Engineer: The target is a DUF3892 domain-containing protein from Acetobacteraceae, with this sequence: MSEKWAKYIIVAVRYNSSDKHIHSVKRCEDLGDKLGDSEVRTKNAIVNAIENKNLTYATAYQDESGEWVEGAKVSVVVVNGKKYLRTDSNKKEEDNLGNLPEF

The starting binder is a nanobody, numbered sequentially along its chain: QVQLQESGGGLVQSGGSLRLSCAASRNIRSFRVMGWYRQAPGNQRELVASIKSFDDTNYVDSVKGRFTISRDIAENTVYLQMNSLNPEDTAVYYCKGVTLGADGETDYWGKGTQVTVSS

This is the structural model for those sequences.
């Protein structure tokens, strides 16, 4: 059985006008021996999946040879009553999933 | 091209300790899983310990509590700390890494390092 980084892998991001607020992401199911097809999901859908459905998310990117490289686990951070997606423990009032490609 | 190179093997008395190292020529975050396998003469190569994303580890029952697998991302190195060694641990120890590309998984193996535990 092939190992997985998480249930779902975020591979691309689309920002709102400020580039600090995520509108949507492309995610793939981690199937172990491959990643599934990408699907677009809103920020709120990801927040709901993490908080209410107990689903795990991580980021990944491809290197120059096309091999996938582990990114970081994604969590929901609450700052001043607003929810953000982050891959670090920084409690800034912004989303941050690292340097993912934009779509 | 991925290369894995083991070191740290040798001769040790029963009850002693050794630390094996596996240096990777590539960022070890690109491996879905890395692990240590061993092969004694006349036996099949068997899993000893593995480490996957976010430092999640797994061990074969015969080494639990005695062996510890770990990794150092900055050094691109996976370690196997072997304590309370006994003669049954005598084997060639191999490092394995698995990557994921567009065409699926690829396995990489090191050349192995001999561990000999004398009574």
């Amino acid at each position: 059985m092939s190992e997985k980084w998480a249930k779902y892998i975020i591979v691309a991001v689309r920002y709102n006008s400020s580039d600090k607020h995520i509108h949507s992401v492309k995610r793939c199911e981690d199937l172990g021996d491959k990643l599934g097809d990408s699907e677009v999901r809103t920020k709120n859908a990801i927040v709901n999946a993490i908080e209410n459905k107990n689903l795990t998310y991580a980021t990944a990117y491809q290197d120059e040879s096309g091999e996938w490289v582990e990114g970081a686990k994604v969590s929901v951070v609450v700052v001043n009553g607003k929810k953000y997606l982050r891959t670090d423990s920084n409690k800034k009032e912004e989303d941050n999933l690292g340097n993912l490609p934009e779509f | 091209q991925v290369q894995l190179q083991e070191s740290g093997g040798g001769l040790v008395q029963s009850g002693g300790s050794l630390r094996l190292s596996c240096a990777a020529s590539r960022n070890i975050r690109s491996f879905r899983v890395m692990g240590w396998y061993r092969q004694a003469p006349g036996n099949q190569r068997e899993l000893v310990a593995s480490i996957k994303s976010f430092d999640d580890t797994n061990y074969v029952d015969s080494v639990k509590g005695r062996f510890t697998i770990s990794r150092d991302i900055a050094e691109n190195t996976v370690y196997l700390q072997m304590n309370s060694l006994n003669p049954e641990d005598t084997a060639v120890y191999y490092c394995k890494g698995v990557t994921l590309g567009a065409d699926g998984e690829t396995d990489y193996w090191g050349k192995g390092t001999q561990v000999t535990v004398s009574s």

Analyst: All structures and binding changes here are a computational model's predictions, not experimental observations.

Engineer: In the binder's CDR1, S30 only grazes target W68 and V69. What does S30D do?

Analyst: Predicted affinity is lower, and the variant has no reliable pose, so its contacts are unknown. Aspartate may be a poor fit beside these nonpolar side chains on a generally acidic surface.

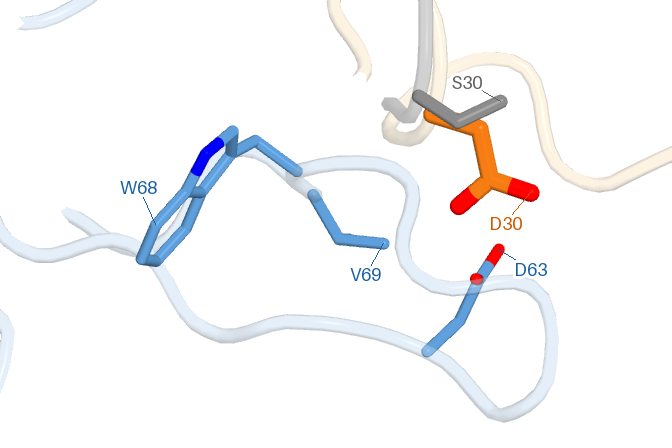
S30D near target D63, W68 and V69, with the old side chain gray, the new one orange and target residues blue. Each close-up shows one of several predicted models, with close polar atoms joined by dashes; the discussion ignores those that don't recur across predictions.

Engineer: What about F54G/L100Y? F54 in CDR2 rests on target A72 and K73. L100 in CDR3 lies against target D33, K34, L35 and W68, and its backbone hydrogen-bonds to that of W68.

Analyst: The pair is predicted to be damaging, with no dependable pose. Glycine removes an aromatic packing surface while tyrosine adds bulk at a well-surrounded position. Either could be responsible.

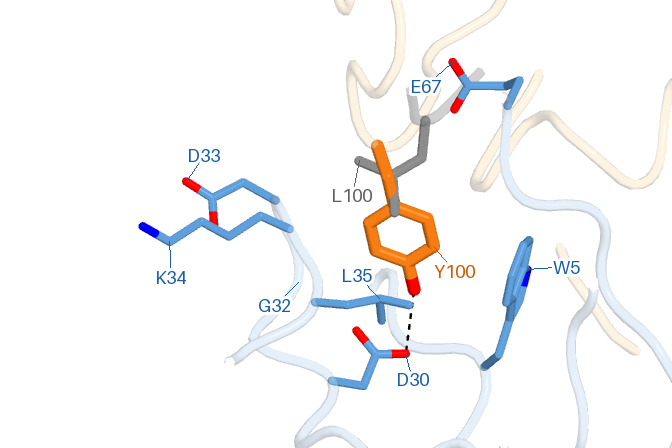
L100Y with target D33, K34 and L35.

Engineer: Take N27Q/S53Y/L100I. N27 in CDR1 brushes target Y61 and V69, S53 in CDR2 packs against and hydrogen-bonds to target W5, and L100 sits between target L35 and W68.

Analyst: Predicted affinity is lower, and the binder's placement is uncertain. Tyrosine could crowd target W5, and isoleucine branches closer to the backbone than leucine, but these effects can't be separated.

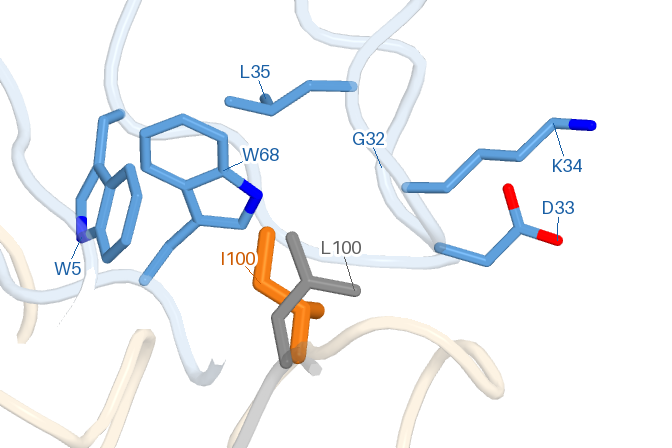
L100I with target D33, K34, L35 and W68.

Engineer: T99 in CDR3 leans on target E67. How does T99R fare?

Analyst: It is predicted to be damaging, and no convincing pose emerges. Arginine could in principle pair with that glutamate, but its long side chain may not fit where a compact threonine does.

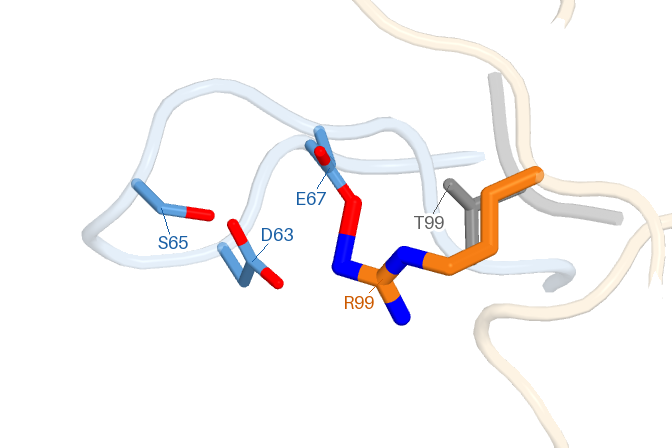
T99R with target D63, S65 and E67.

Engineer: And S30A/D56R/E105L? S30 grazes target W68 and V69, and D56 in CDR2 has no lasting target contact. E105 in CDR3 hydrogen-bonds to target S2 and rests against target D33.

Analyst: Predicted affinity is higher, making this the best design so far. A30 keeps its light contacts, R56 hydrogen-bonds to the backbone of target K4, and L105 stays against target D33 while losing the bond to S2. The binder's T99 also gains a hydrogen bond to target E67. Removing two negative charges and adding a positive one plausibly suits this acidic surface, though no single mutation can take the credit.

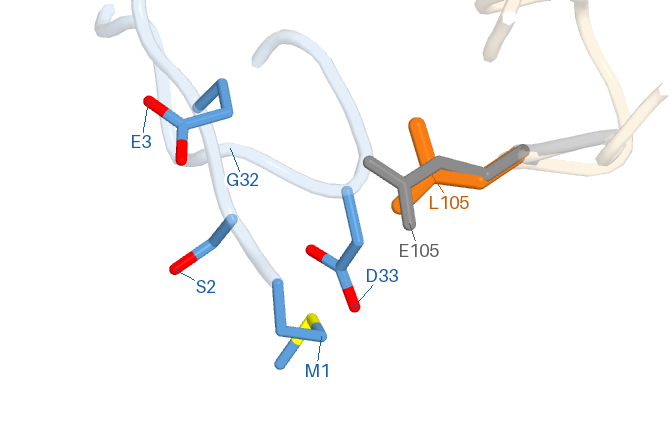
E105L with target S2, E3 and D33.

Engineer: On that design, consider R26N/R29A/S53D. In CDR1, R26 forms salt bridges with target D63 and E67, while R29 hydrogen-bonds to the backbone of target E70 and G71, partly through its own backbone. S53 now touches target W5 and hydrogen-bonds to target E70.

Analyst: Predicted affinity is much lower, with no trustworthy pose. Losing two arginines and adding an aspartate probably undermines the charge match with the target.

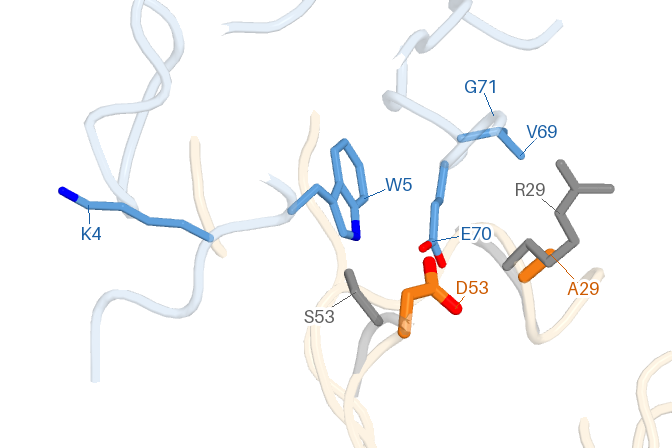
S53D and R29A, laid onto the earlier design's pose, with target W5, E70 and G71.

Engineer: R32 in CDR1 forms a salt bridge with target D30, hydrogen-bonds to the backbone of target E3 and G32, and packs against target E3 and W5. What happens with R32P?

Analyst: It is predicted to be severely damaging, and the model finds no firm pose. Proline has no charge or hydrogen-bond donors to replace arginine's, and it may also distort the loop.

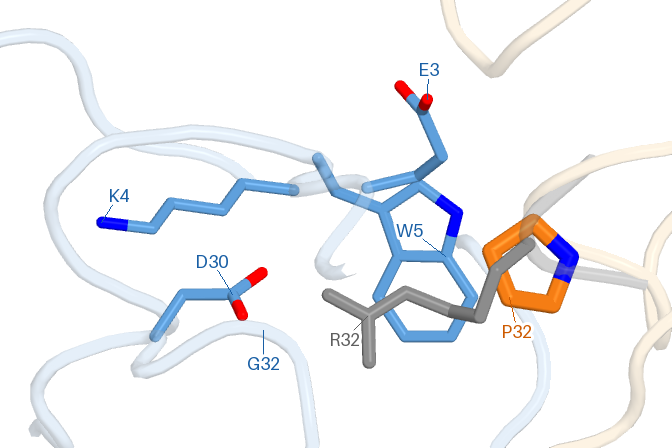
R32P, laid onto the earlier design's pose, with target E3, W5, D30 and G32.

Engineer: How about R29H/R32F/L100I? R29 holds the target backbone at E70 and G71, R32 pairs with target D30, and L100 lies against target L35 and W68.

Analyst: Predicted affinity is far lower, and the pose is unresolved. Phenylalanine cannot reproduce the polar bonds of the R32 side chain, but the other two mutations may contribute too.

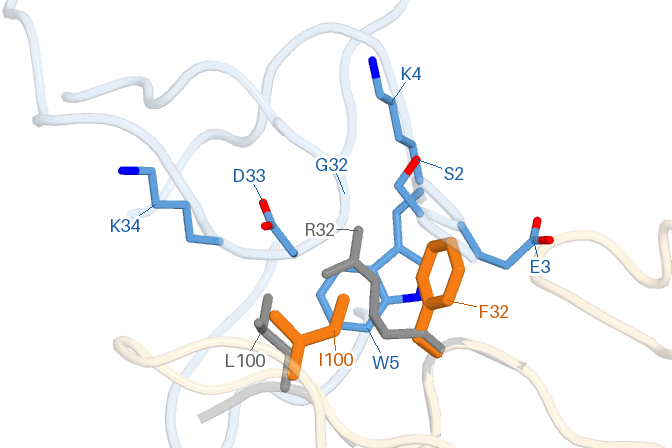
L100I and R32F, laid onto the earlier design's pose, with target E3, W5, G32, D33 and K34.

Engineer: What does R32H alone do to the position that links target E3, W5, D30 and G32?

Analyst: It is predicted to be strongly damaging, again without a reliable pose. Histidine can hydrogen-bond, but it is shorter and mostly neutral, so it probably cannot reach the same partners or keep the salt bridge.

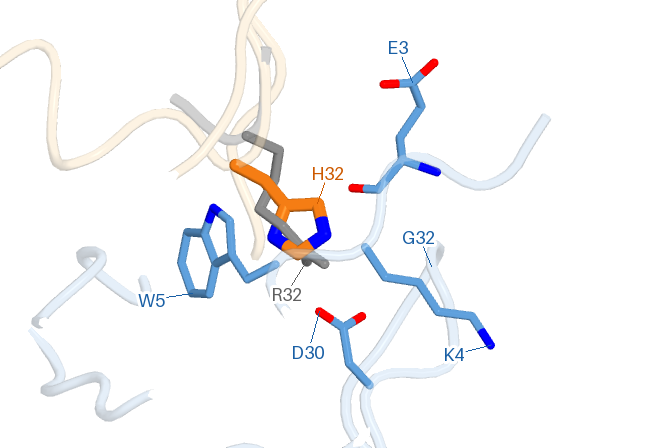
R32H with target E3, W5, D30 and G32.

Engineer: Consider S53T/L100P/L105K. S53 contacts target W5 and E70, L100 makes its backbone bond with target W68, and L105 rests on target D33.

Analyst: Predicted affinity is much lower, and no placement is convincing. Proline lacks a backbone NH and restricts the loop's shape, which could disturb the pairing with target W68. The roles of threonine and lysine remain unclear.

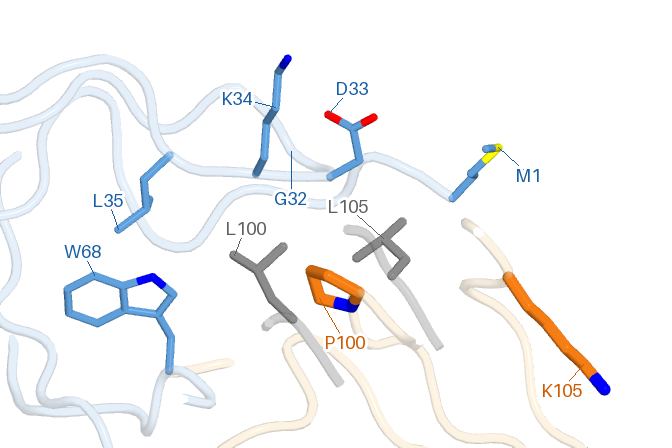
L100P and L105K with target D33, K34, L35 and W68.

Engineer: And R32Y, replacing the arginine that lies on target W5 and pairs with target D30?

Analyst: That is predicted to be very damaging, with no settled pose. Tyrosine offers a ring and a hydroxyl but no positive charge. Together with proline and histidine, it suggests that this site needs arginine's combination of reach, charge and hydrogen-bond donors.

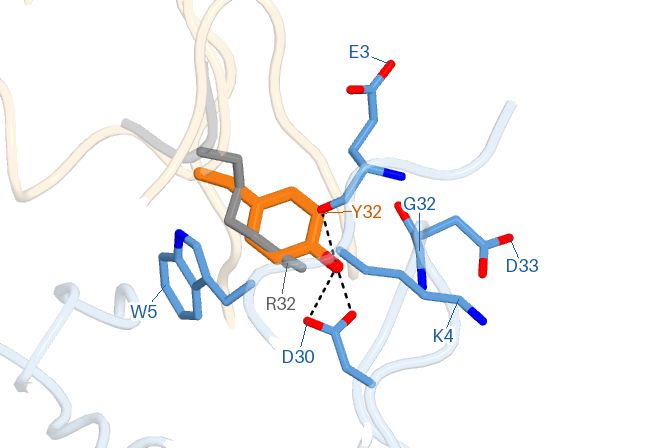
R32Y with target E3, W5, D30 and G32.

Engineer: Within CDR3, what about L100F/G104A/L105V? L100 packs against target D33 through L35 and W68, G104 skims target D33, and L105 rests on it.

Analyst: Predicted affinity is far lower, and the pose is uncertain. All three mutations are nonpolar, so the problem may be shape: a ring at 100, a less flexible backbone at 104 or a shorter branch at 105.

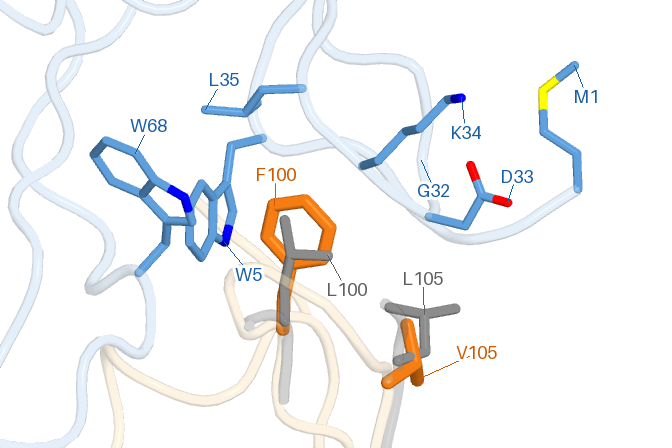
L100F and L105V with target D33, K34, L35 and W68.

Engineer: S53 packs against target W5 and hydrogen-bonds to target E70. What does S53G give?

Analyst: It is predicted to be advantageous and becomes the best design so far. G53 hardly touches either residue, but the binder's neighboring F54 gains packing against target W5, A58 and E70. Removing the serine side chain probably gives that ring room or backbone freedom to settle in, outweighing the lost hydrogen bond.

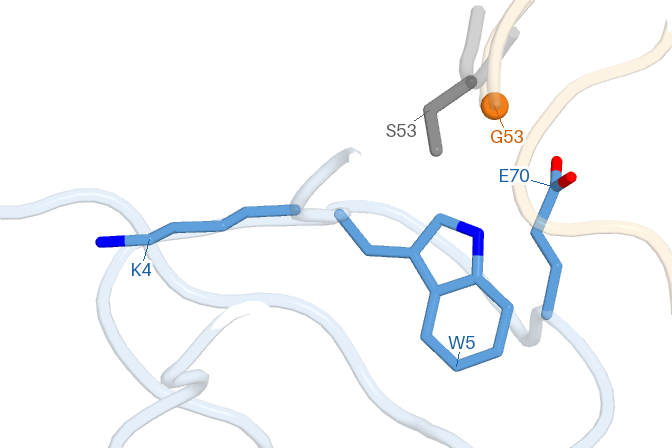
S53G with target K4, W5 and E70.

Engineer: K52 in CDR2 packs against target E3 and forms a salt bridge with it. What is the effect of K52A?

Analyst: Predicted affinity is higher, so this mutation is carried forward too. A52 still packs against target E3, without the salt bridge. These contacts don't explain the gain. One possibility is that a small residue leaves better access to E3 for the binder's R56.

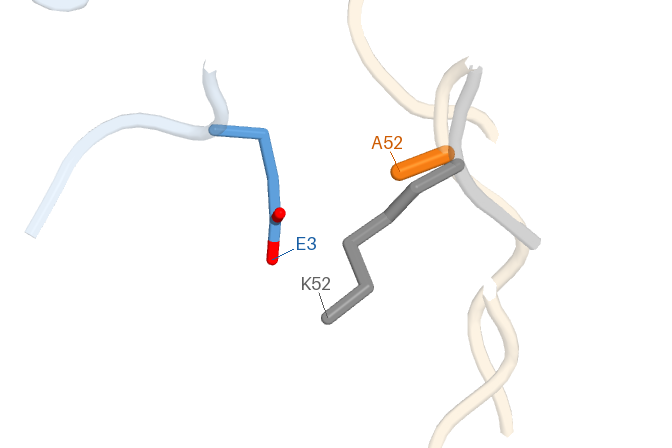
K52A with target E3.

Engineer: Then what about A52K/R56N? A52 touches target E3, while R56 now forms a salt bridge with E3 and hydrogen-bonds to the backbone of target K4.

Analyst: The pair is predicted to be damaging. K52 only brushes target E3, and N56 makes no lasting contact. Lysine does not restore its earlier salt bridge, which suggests that 56 is the better place for the positive charge, although both mutations may add to the loss.

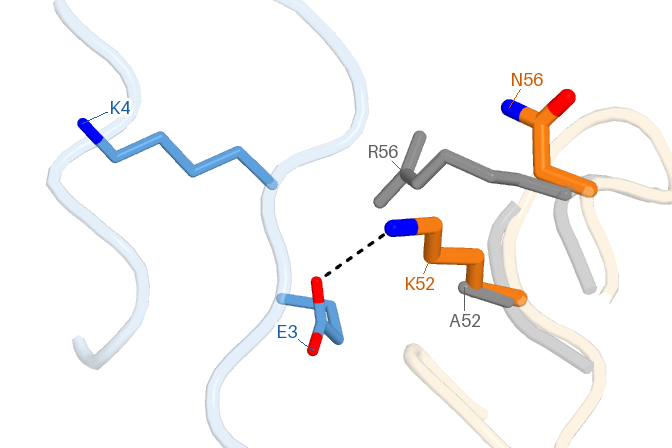
A52K and R56N with target E3 and K4.

Engineer: How does L100Y do by itself? The leucine still contacts target D33, K34, L35 and W68, with the backbone bond to W68.

Analyst: Predicted affinity is much lower. Yet Y100 keeps all those contacts and adds a hydrogen bond to the backbone of target L35, so the contacts alone don't account for it. The larger, more polar side chain may strain a site that suits leucine.

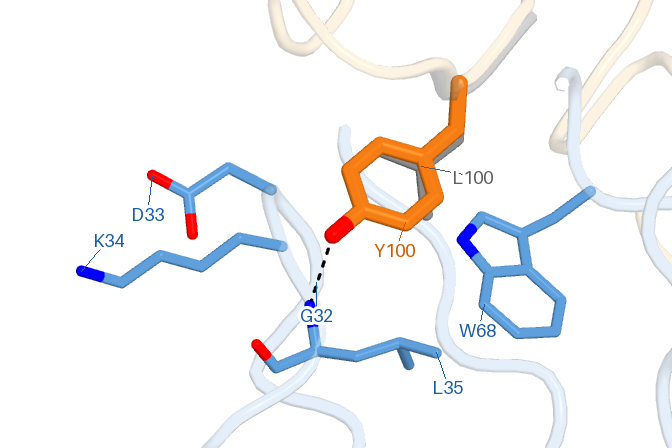
L100Y with target D33, K34, L35 and W68.

Engineer: In CDR3, G101 lightly touches target G66 and E67, and A102 just reaches target G66. What about G101T/A102D?

Analyst: Together they are predicted to be advantageous, giving the best design so far. T101 packs against target G66 and E67, and D102 hydrogen-bonds to target Q62 and W68. The pair seems to turn a loosely touching stretch into a fitted one, though their shares are unknown. Even on this acidic target, an aspartate can apparently be accommodated where it has hydrogen-bond donors to meet.

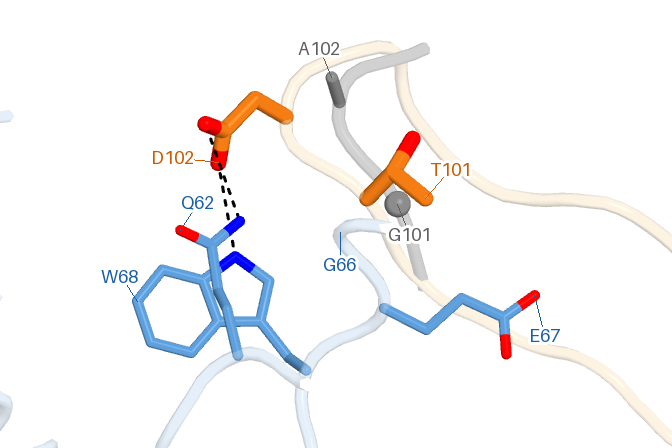
G101T and A102D with target Q62, G66, E67 and W68.

Engineer: G53 makes only faint contact with target W5 and E70. What happens with G53D?

Analyst: It is predicted to be highly damaging. D53 packs against target W5 but brings its negative charge close to target E3. Repulsion is a likely cause, and the side chain may also take away the freedom that glycine gave the binder's F54.

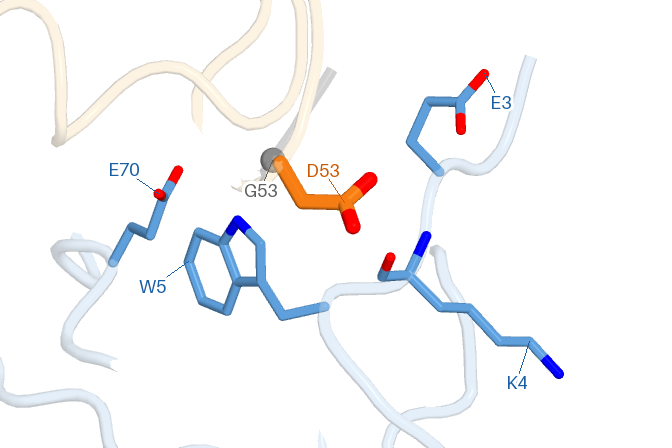
G53D with target E3, W5 and E70.

Engineer: Which design is best overall?

Analyst: The one carrying S30A/K52A/S53G/D56R/G101T/A102D/E105L. Its predicted affinity is much higher than that of the starting design, and its interface is modelled with confidence.

Its sequence is: QVQLQESGGGLVQSGGSLRLSCAASRNIRAFRVMGWYRQAPGNQRELVASIAGFDRTNYVDSVKGRFTISRDIAENTVYLQMNSLNPEDTAVYYCKGVTLTDDGLTDYWGKGTQVTVSS

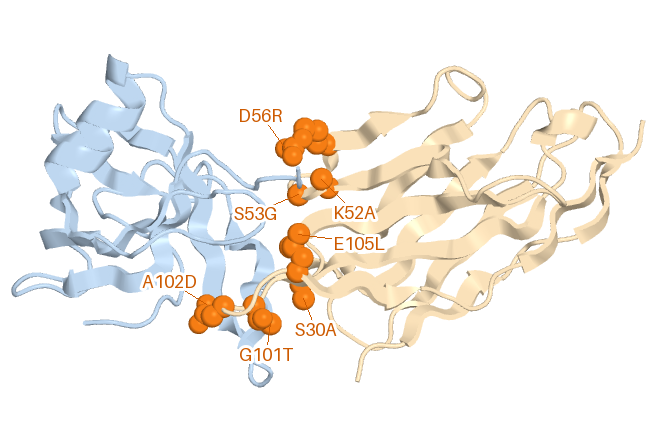
The whole final complex, with the target pale blue, the binder pale orange and side chains that differ from the start as orange spheres.

Engineer: So what does this target want from a binder?

Analyst: The predictions favor well-placed arginines facing its acidic residues. The binder's R32 has the clearest support, linking target D30 with the backbone of E3 and G32. R26 pairs with target D63 and E67, R56 with target E3, and framework R71 with target E70, while R29 bonds to the E70 backbone. Those four are not tested singly.

For packing, the predictions favor leucine at binder position 100, against target L35 and W68, and phenylalanine at 54, spread over target W5, A58 and E70 through K73. Small residues nearby help: alanine at 52 and glycine at 53. In CDR3, the favored design has threonines at 99 and 101 against target E67, aspartate at 102 bonding to target Q62 and W68, and leucine at 105 on target D33.

The predictions argue against replacing the binder's R32, or putting aspartate at 30 or 53, arginine at 99 or tyrosine at 100. An extra charge or hydrogen bond appears to help only where the side chain also fits.